Q: The target is the acyl carrier protein AcpXL from Gammaproteobacteria: MNHQDVVAKLIELVTPFAEGRALVINETTGITSELGLDSLKVMDLVVAVEDEFDISVPINALAEVRTVGDFASLIQKSAG

The starting binder is an antibody Fv: VH: EVKLVESGGDLVKPGGSLKLSCAASGFKLSNFYMSWVRQTPDKRLEWVATIEPKDGETYYPDSVKGRFTISRDNAKNTLYLQIDSLKSEDTAIYFCAREGTALIFGYWGQGTSVTVSS VL: DIVMTQSPATLSVTPGDRVSLSCRASQTGELGVHWYQQKSHESPRLLIKFFARLESGIPSRFSGSGSGSDFTLSINSVEPEDVGVYYCQNDYDGLVTFGGGTKLEIK

Predicted starting complex, target first:
Amino acid sequence: MNHQDVVAKLIELVTPFAEGRALVINETTGITSELGLDSLKVMDLVVAVEDEFDISVPINALAEVRTVGDFASLIQKSAG
Amino acid sequence: EVKLVESGGDLVKPGGSLKLSCAASGFKLSNFYMSWVRQTPDKRLEWVATIEPKDGETYYPDSVKGRFTISRDNAKNTLYLQIDSLKSEDTAIYFCAREGTALIFGYWGQGTSVTVSS
Amino acid sequence: DIVMTQSPATLSVTPGDRVSLSCRASQTGELGVHWYQQKSHESPRLLIKFFARLESGIPSRFSGSGSGSDFTLSINSVEPEDVGVYYCQNDYDGLVTFGGGTKLEIK
């Protein structure tokens, strides 16, 4: 799965968490900063990602994830 | 469908060794944290080993470190637990589990029984 | 070391009762604890993650709550099929610790 395919799928997973926001979601979108997710909602998103991509997301690697694009890159590494 | 099937449990003497297997199907084992969790006769649950996806870094609690070795064979999609220098305290049912983020054990096998007795 | 204390050790109840099971962690991460059910002769089954999030396929009579170091699993109307042992699980500093379990029985 190439980077843009992962980004597209990840945007689908993130969209419910952006409900009520007038926000265009793309790979530069900040996961906590722009989507307003607290720690529990971030973990809800992570669980959805793990289910969608059939991977485990390393918890120590999540600290480096700031944007949708960062998360997509981590998913690619974990699936590759 | 995710499925985990453990095998290799036996009656063994103290000081012996045993290798447990966990056959995985429905997912690529190397993409997940995989763990062994045991249940002792008093029904307590104890985590005993984890292997990371991809790079295969391994982790153990101090209680078993040096005696237990988790490993996998990606071609066979099979997880292993080697138990050396067996002690009576190692008597338990050993479960294979697929681990998610935050060490959540969402899928468990049925377990294999290890009894350590003179 | 993390100590997980579950209480009571055993609950004997009548179907339809509302019950609460307690779990106290000596230290816990911000995501709280996870809860598992184990029925007789079965493997543990994940019920609740992140102290309050119900796992897919788990009946809505189960719920979780908690704050700080104190967590509760509730069953608002116990059914006979709920008999089993309930475990809480903490992850702190990369170590996994389970509570000693609460056995739920039907009178």

How does it sit on the target?

A: It has no reliable placement. Every structure and outcome here is computed, not measured. Residues are numbered sequentially along each chain.

Q: Characterise the effect on binding of heavy-chain phenylalanine 32 to tyrosine and glycine 100 to leucine, with light-chain leucine 31 to valine.

A: Predicted binding suffers. These sites lie in the CDR-H1, CDR-H3 and CDR-L1 loops, but neither design docks convincingly, so contacts cannot explain the drop. The start remains the working design.

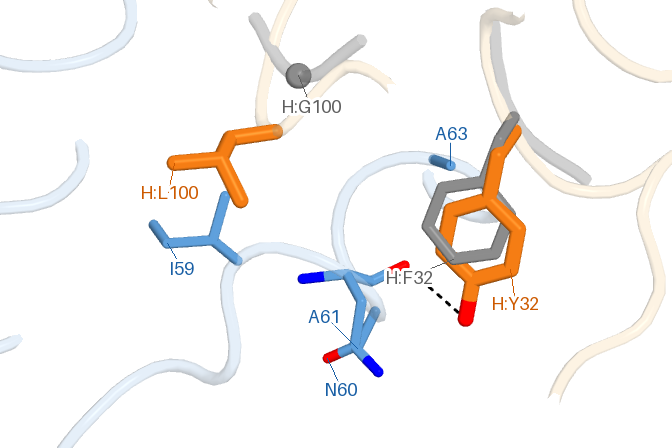
Heavy-chain Phe32 to tyrosine and Gly100 to leucine near target Ile59 and Asn60, the old binder overlaid on the new pose, with old side chains gray, new ones orange and target residues blue. These views use one predicted model apiece and draw its polar contacts as dashes; only those that persist from model to model count as bonds in the text.

Q: How do heavy-chain phenylalanine 32 to asparagine, proline 53 to serine, glycine 100 to lysine and threonine 101 to valine affect recognition?

A: Predicted recognition improves greatly, and this becomes the working design. A clear pose emerges. Val101 rests against the target's greasy Val46, Val47 and Ile59, while its backbone hydrogen-bonds to Glu50. Lys100 forms a salt bridge with target Asp51, and Asn32 bonds to the backbone of target Asp54. Ser53, in CDR-H2, only grazes target Ser56. No one substitution can take the credit.

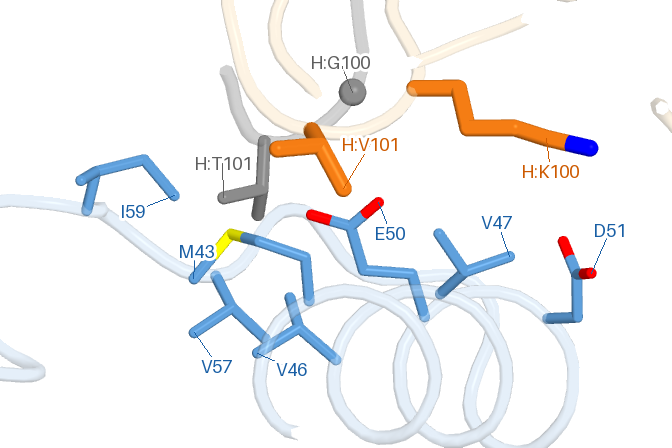
Heavy-chain Thr101 to valine and Gly100 to lysine, with target Val46, Val47, Glu50, Asp51 and Ile59.

Q: Does heavy-chain leucine 29 to phenylalanine, with light-chain aspartate 93 to glutamate and valine 96 to isoleucine, compromise binding?

A: No, it is a predicted improvement, and all three carry forward. These CDR-H1 and CDR-L3 positions make no lasting target contact before or after, so the effect is presumably indirect. Heavy-chain Lys28 and Asn32 gain hydrogen bonds to target Asp54, while heavy-chain Phe27 eases away from it and Lys100 and Tyr107 release target Asp51.

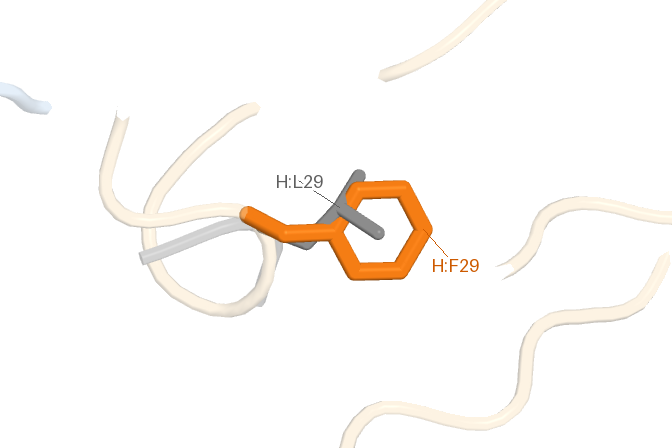
Heavy-chain Leu29 to phenylalanine, with no target residue close enough to draw.

Q: Is the binder better or worse with heavy-chain phenylalanine 27 to glycine, tyrosine 33 to phenylalanine and lysine 54 to alanine, plus light-chain leucine 31 to serine?

A: Much worse, by prediction, so the working design stands. Alanine cannot make the bond from Lys54, in CDR-H2, to the backbone of target Ser78. Serine gives up Leu31's packing against target Ser39 and Met43. Phe33 keeps its hold on target Ser56 and adds Pro58, so the shortened side chains seem likelier causes.

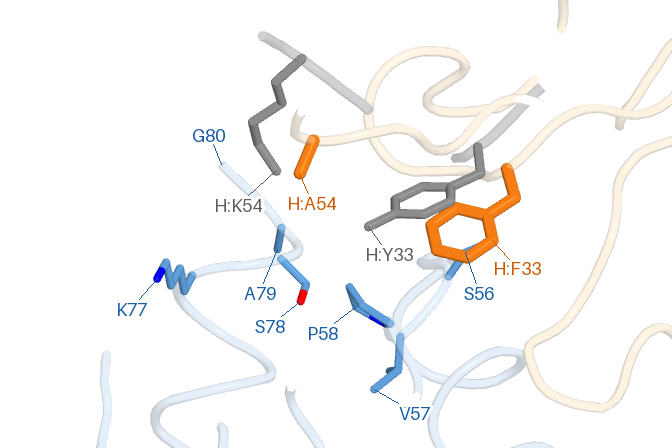
Heavy-chain Tyr33 to phenylalanine and Lys54 to alanine, with target Ser56, Pro58 and Ser78.

Q: Characterise heavy-chain phenylalanine 27 to arginine, lysine 28 to arginine and alanine 102 to tryptophan, with light-chain leucine 31 to valine.

A: Predicted binding suffers badly, and the variant is dropped. No dependable pose remains. Ala102, in CDR-H3, only brushes target Ile59 in the working design. Tryptophan may be too bulky there, though the other substitutions could equally be responsible.

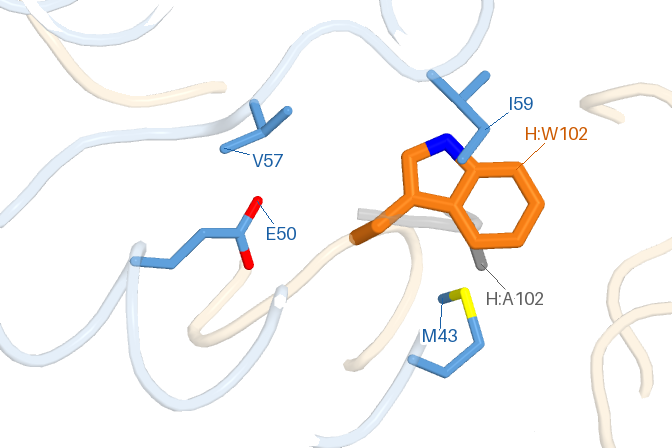
Heavy-chain Ala102 to tryptophan, with target Met43, Glu50 and Ile59.

Q: What happens to recognition with heavy-chain lysine 28 to aspartate and valine 101 to arginine, plus light-chain leucine 31 to phenylalanine?

A: Predicted recognition suffers severely, and none is kept. The placement becomes uncertain. Arginine plausibly brings charge into Val101's hydrophobic seat on target Val46 and Ile59, while Asp28 may repel target Asp54.

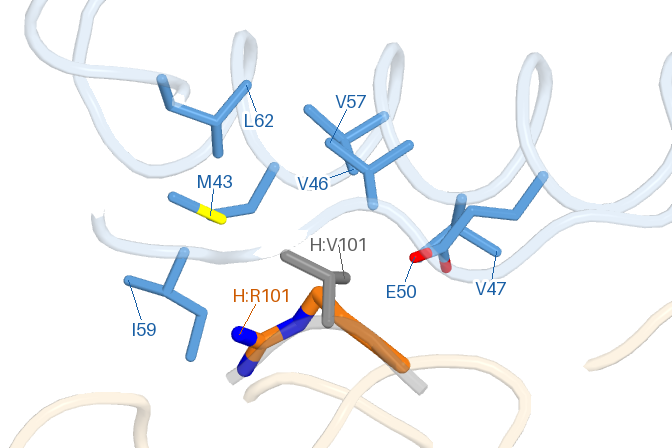
Heavy-chain Val101 to arginine, with target Met43, Val46, Glu50 and Ile59.

Q: Does heavy-chain phenylalanine 27 to histidine and tyrosine 33 to asparagine, with light-chain phenylalanine 50 to serine, compromise binding?

A: Yes, heavily in the predictions, so the working design stays. This variant has no trustworthy pose either. In the working design, Tyr33 lies against target Ser56, and Phe50, in CDR-L2, covers target Met43 and Val47. Small polar replacements probably leave those surfaces bare.

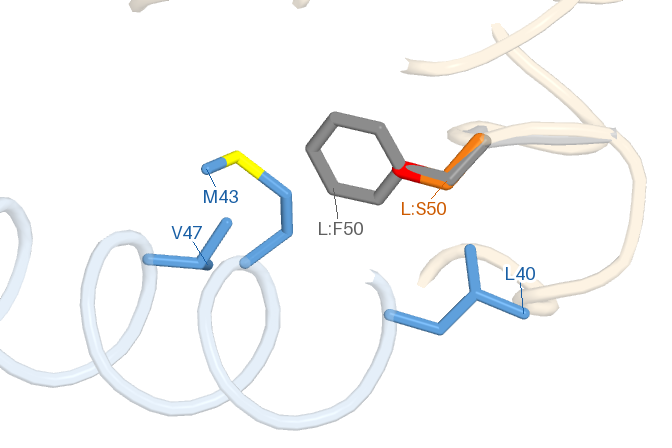
Light-chain Phe50 to serine beside target Leu40, Met43 and Val47, with the variant overlaid on the earlier design's pose.

Q: Do heavy-chain lysine 28 to leucine and asparagine 31 to serine, with light-chain arginine 53 to methionine, make a better or worse binder?

A: A far worse one is predicted, again without a settled pose, and it is set aside. Asn31, in CDR-H1, normally touches target Ile55 and bonds to the backbone of target Ala79, which serine may not reach. Uncharged methionine cannot reproduce the salt bridge from Arg53, in CDR-L2, to target Asp44.

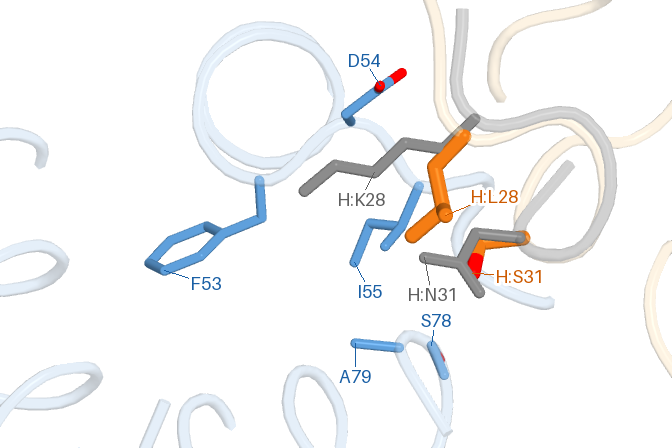
Heavy-chain Asn31 to serine and Lys28 to leucine, with target Asp54, Ile55 and Ala79.

Q: Characterise heavy-chain lysine 28 to threonine, tyrosine 33 to tryptophan and glutamate 99 to valine.

A: Predicted binding improves greatly, making this the working design. Thr28 keeps the backbone bond to target Asp54 and adds another through its hydroxyl. Trp33 extends its packing from target Ser56 to Pro58. Val99, in CDR-H3, preserves the backbone bond to Ser56 while removing a negative charge, which may suit this acidic surface. Heavy-chain Val101 also reaches target Met43. The individual contributions cannot be separated.

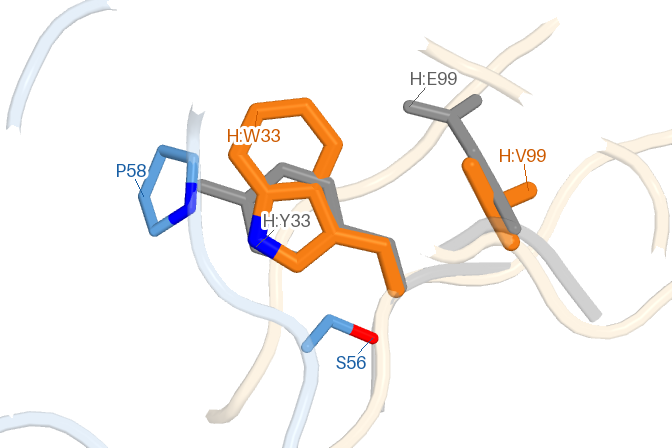
Heavy-chain Tyr33 to tryptophan and Glu99 to valine, with target Ser56 and Pro58.

Q: How does recognition respond to heavy-chain aspartate 55 to glycine, with light-chain glutamate 30 to aspartate and glycine 94 to threonine?

A: Predicted recognition falls sharply, and the variant is discarded. The shorter Asp30, in CDR-L1, misses Glu30's hydrogen bond to target Ser39. The other two positions stay off the target, yet heavy-chain Lys54 loses target Ser78 and light-chain Leu31 loses target Met43, suggesting a wider shift.

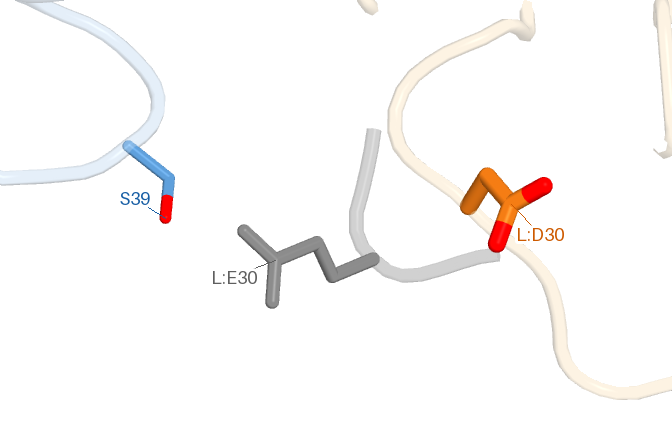
Light-chain Glu30 to aspartate, with target Ser39.

Q: Does heavy-chain lysine 54 to aspartate, with light-chain glutamate 30 to aspartate and tyrosine 92 to aspartate, compromise binding?

A: Yes, the predicted loss is large, and none carries forward. Aspartate cannot donate lysine's hydrogen bond to the backbone of target Ser78. The bond to target Ser39 also goes, as does heavy-chain Asn32's bond to target Ser56. Position 92, in CDR-L3, makes no stable contact either way.

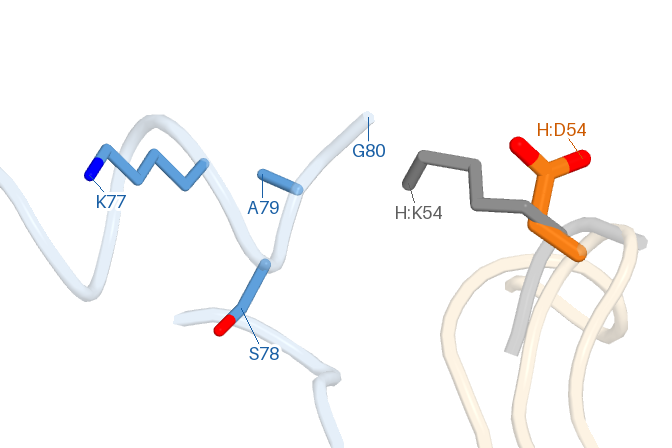
Heavy-chain Lys54 to aspartate, with target Lys77 through Gly80.

Q: Is the binder better or worse with heavy-chain lysine 54 to aspartate and lysine 100 to arginine, plus light-chain glutamate 93 to aspartate?

A: It is predicted to be worse, so the working design holds. Arg100 still lies against target Glu50, but trades lysine's bond to the target Ile55 backbone for a salt bridge with Asp51. That apparently fails to offset lost bonds from heavy-chain positions 54 and 31 to target Ser78 and Ala79.

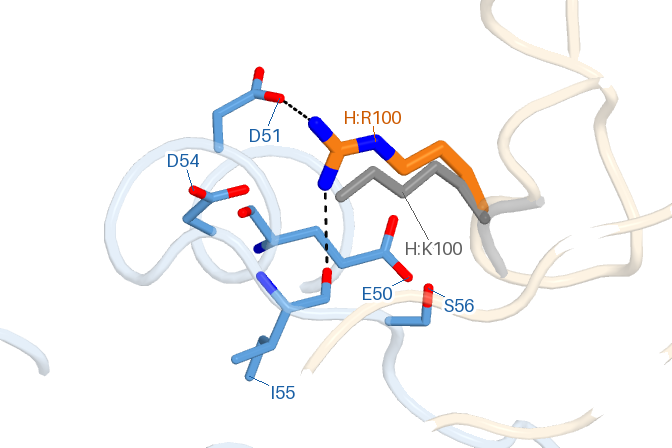
Heavy-chain Lys100 to arginine, with target Glu50, Asp51 and Ile55.

Q: Characterise heavy-chain alanine 102 to threonine and phenylalanine 105 to leucine, with light-chain glycine 29 to leucine.

A: Predicted binding is essentially unaltered, and the working design is retained. Thr102 picks up target Met43 as heavy-chain Val101 lets it go, and neither leucine engages the target. Light-chain Glu30 loses its bond to target Ser39, so that bond alone seems dispensable.

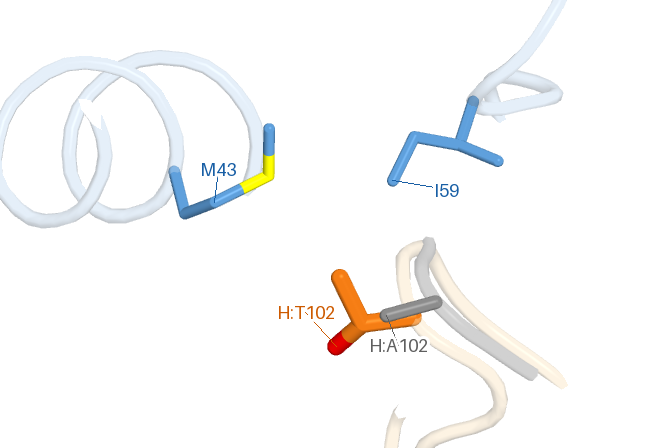
Heavy-chain Ala102 to threonine, with target Met43 and Ile59.

Q: What do heavy-chain phenylalanine 27 to glycine, with light-chain leucine 31 to serine and lysine 49 to arginine, do to recognition?

A: Predicted recognition suffers greatly, and they are left behind. Arg49, a framework residue, keeps its packing on target Val47 and gains a salt bridge with Asp44. However, Ser31 abandons target Met43, and heavy-chain Lys100 swaps target Ile55 for Asp51. Phe27 scarcely meets the target, but removing its ring may unsettle CDR-H1.

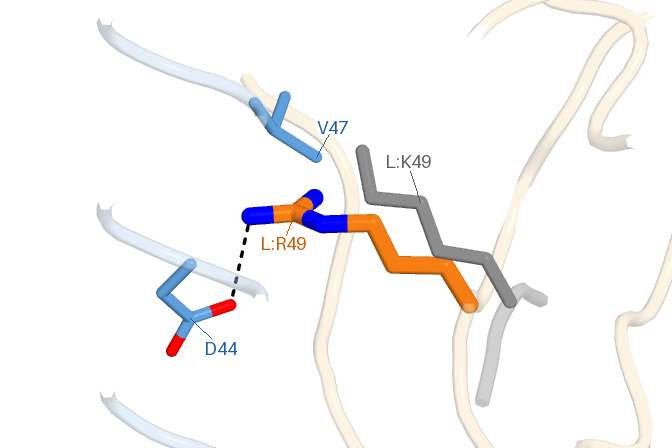
Light-chain Lys49 to arginine, with target Asp44 and Val47.

Q: Does heavy-chain serine 53 to proline, with light-chain glycine 29 to leucine and phenylalanine 51 to serine, compromise binding?

A: Yes, severely in the model, so nothing is adopted. Serine removes the CDR-L2 ring covering target Leu40, although neighbouring Phe50 picks up that contact. Pro53 merely skims target Ser56, and heavy-chain Asn32 loses a bond to target Asp54. Leu29 appears in the comparable variant too, making it a less likely cause.

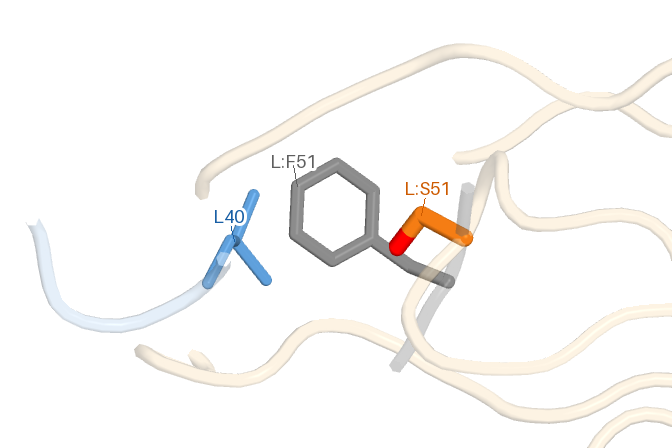
Light-chain Phe51 to serine, with target Leu40.

Q: Do heavy-chain lysine 54 to aspartate and alanine 102 to threonine, with light-chain phenylalanine 51 to alanine and glycine 94 to tyrosine, make a better or worse binder?

A: A much worse one is expected, and the working design remains. Position 54 again loses target Ser78, and position 51 loses target Leu40. Thr102 and Tyr94 make only glancing contacts around target Ile59, apparently too little to compensate.

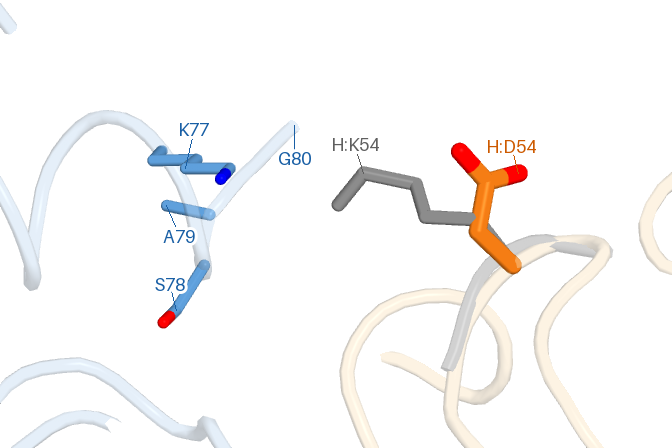
Heavy-chain Lys54 to aspartate, with target Lys77, Ser78, Ala79 and Gly80.

Q: Characterise heavy-chain phenylalanine 27 to isoleucine, asparagine 32 to leucine and valine 101 to tryptophan.

A: Predicted binding suffers greatly, and the variant is dropped. Leu32 still touches target Ile55 but lacks asparagine's amide, forfeiting hydrogen bonds to target Asp54 and Ser56. Trp101 reaches target Leu62, yet its bulk may be why neighbouring Lys100 loses target Glu50 and Ile55.

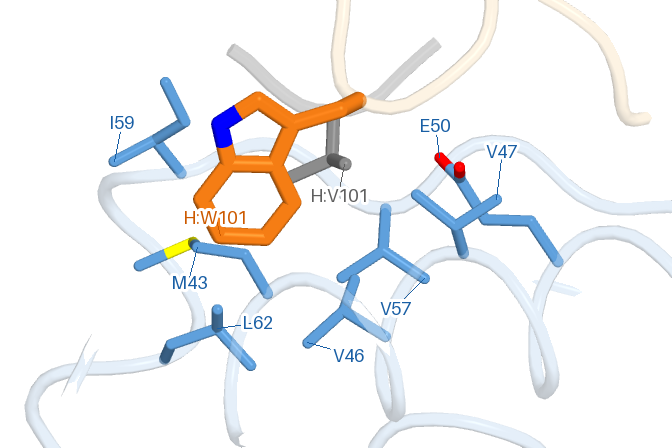
Heavy-chain Val101 to tryptophan, with target Met43, Val46, Ile59 and Leu62.

Q: Which design comes out best overall?

A: The one completed by heavy-chain Thr28, Trp33 and Val99, predicted to bind far better than the start. It also carries heavy-chain Phe29, Asn32, Ser53, Lys100 and Val101, and light-chain Glu93 and Ile96: VH: EVKLVESGGDLVKPGGSLKLSCAASGFTFSNNWMSWVRQTPDKRLEWVATIESKDGETYYPDSVKGRFTISRDNAKNTLYLQIDSLKSEDTAIYFCARVKVALIFGYWGQGTSVTVSS VL: DIVMTQSPATLSVTPGDRVSLSCRASQTGELGVHWYQQKSHESPRLLIKFFARLESGIPSRFSGSGSGSDFTLSINSVEPEDVGVYYCQNDYEGLITFGGGTKLEIK

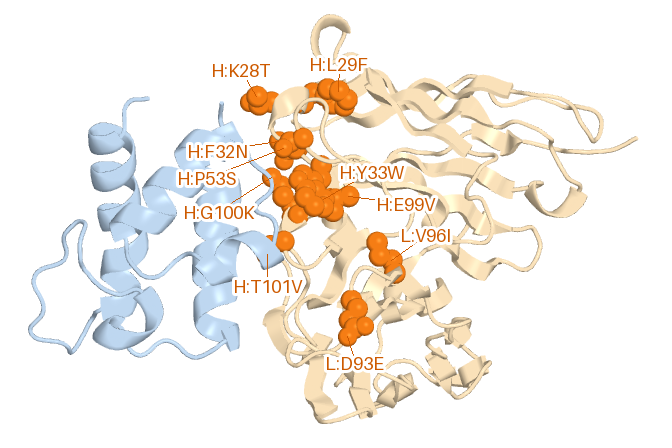
The final complex, with the target pale blue, the binder pale orange and side chains that differ from the start as orange spheres.

Q: What does this target want from a binder?

A: The predictions favor polar partners along its Asp54 to Ser56 loop, supplied by heavy-chain Thr28, Asn31 and Asn32, with an aromatic residue at 33 over target Pro58. Heavy-chain lysines 54 and 100 donate bonds to the target backbone at Ser78 and Ile55.

On the helical face, they favor a compact hydrophobic residue at heavy-chain 101, against target Met43, Val46 and Ile59. Light-chain Leu31, Phe50 and Phe51 cover target Leu40, Met43 and Val47 between them, and light-chain Arg53 pairs with target Asp44.

They disfavor shrinking those light-chain hydrophobic residues, putting charge or bulk at heavy-chain 101, and replacing heavy-chain Phe27, Asn32 or Lys54. An extra salt bridge does not guarantee a predicted gain. Because substitutions always come in groups, each preference for a single position remains an inference.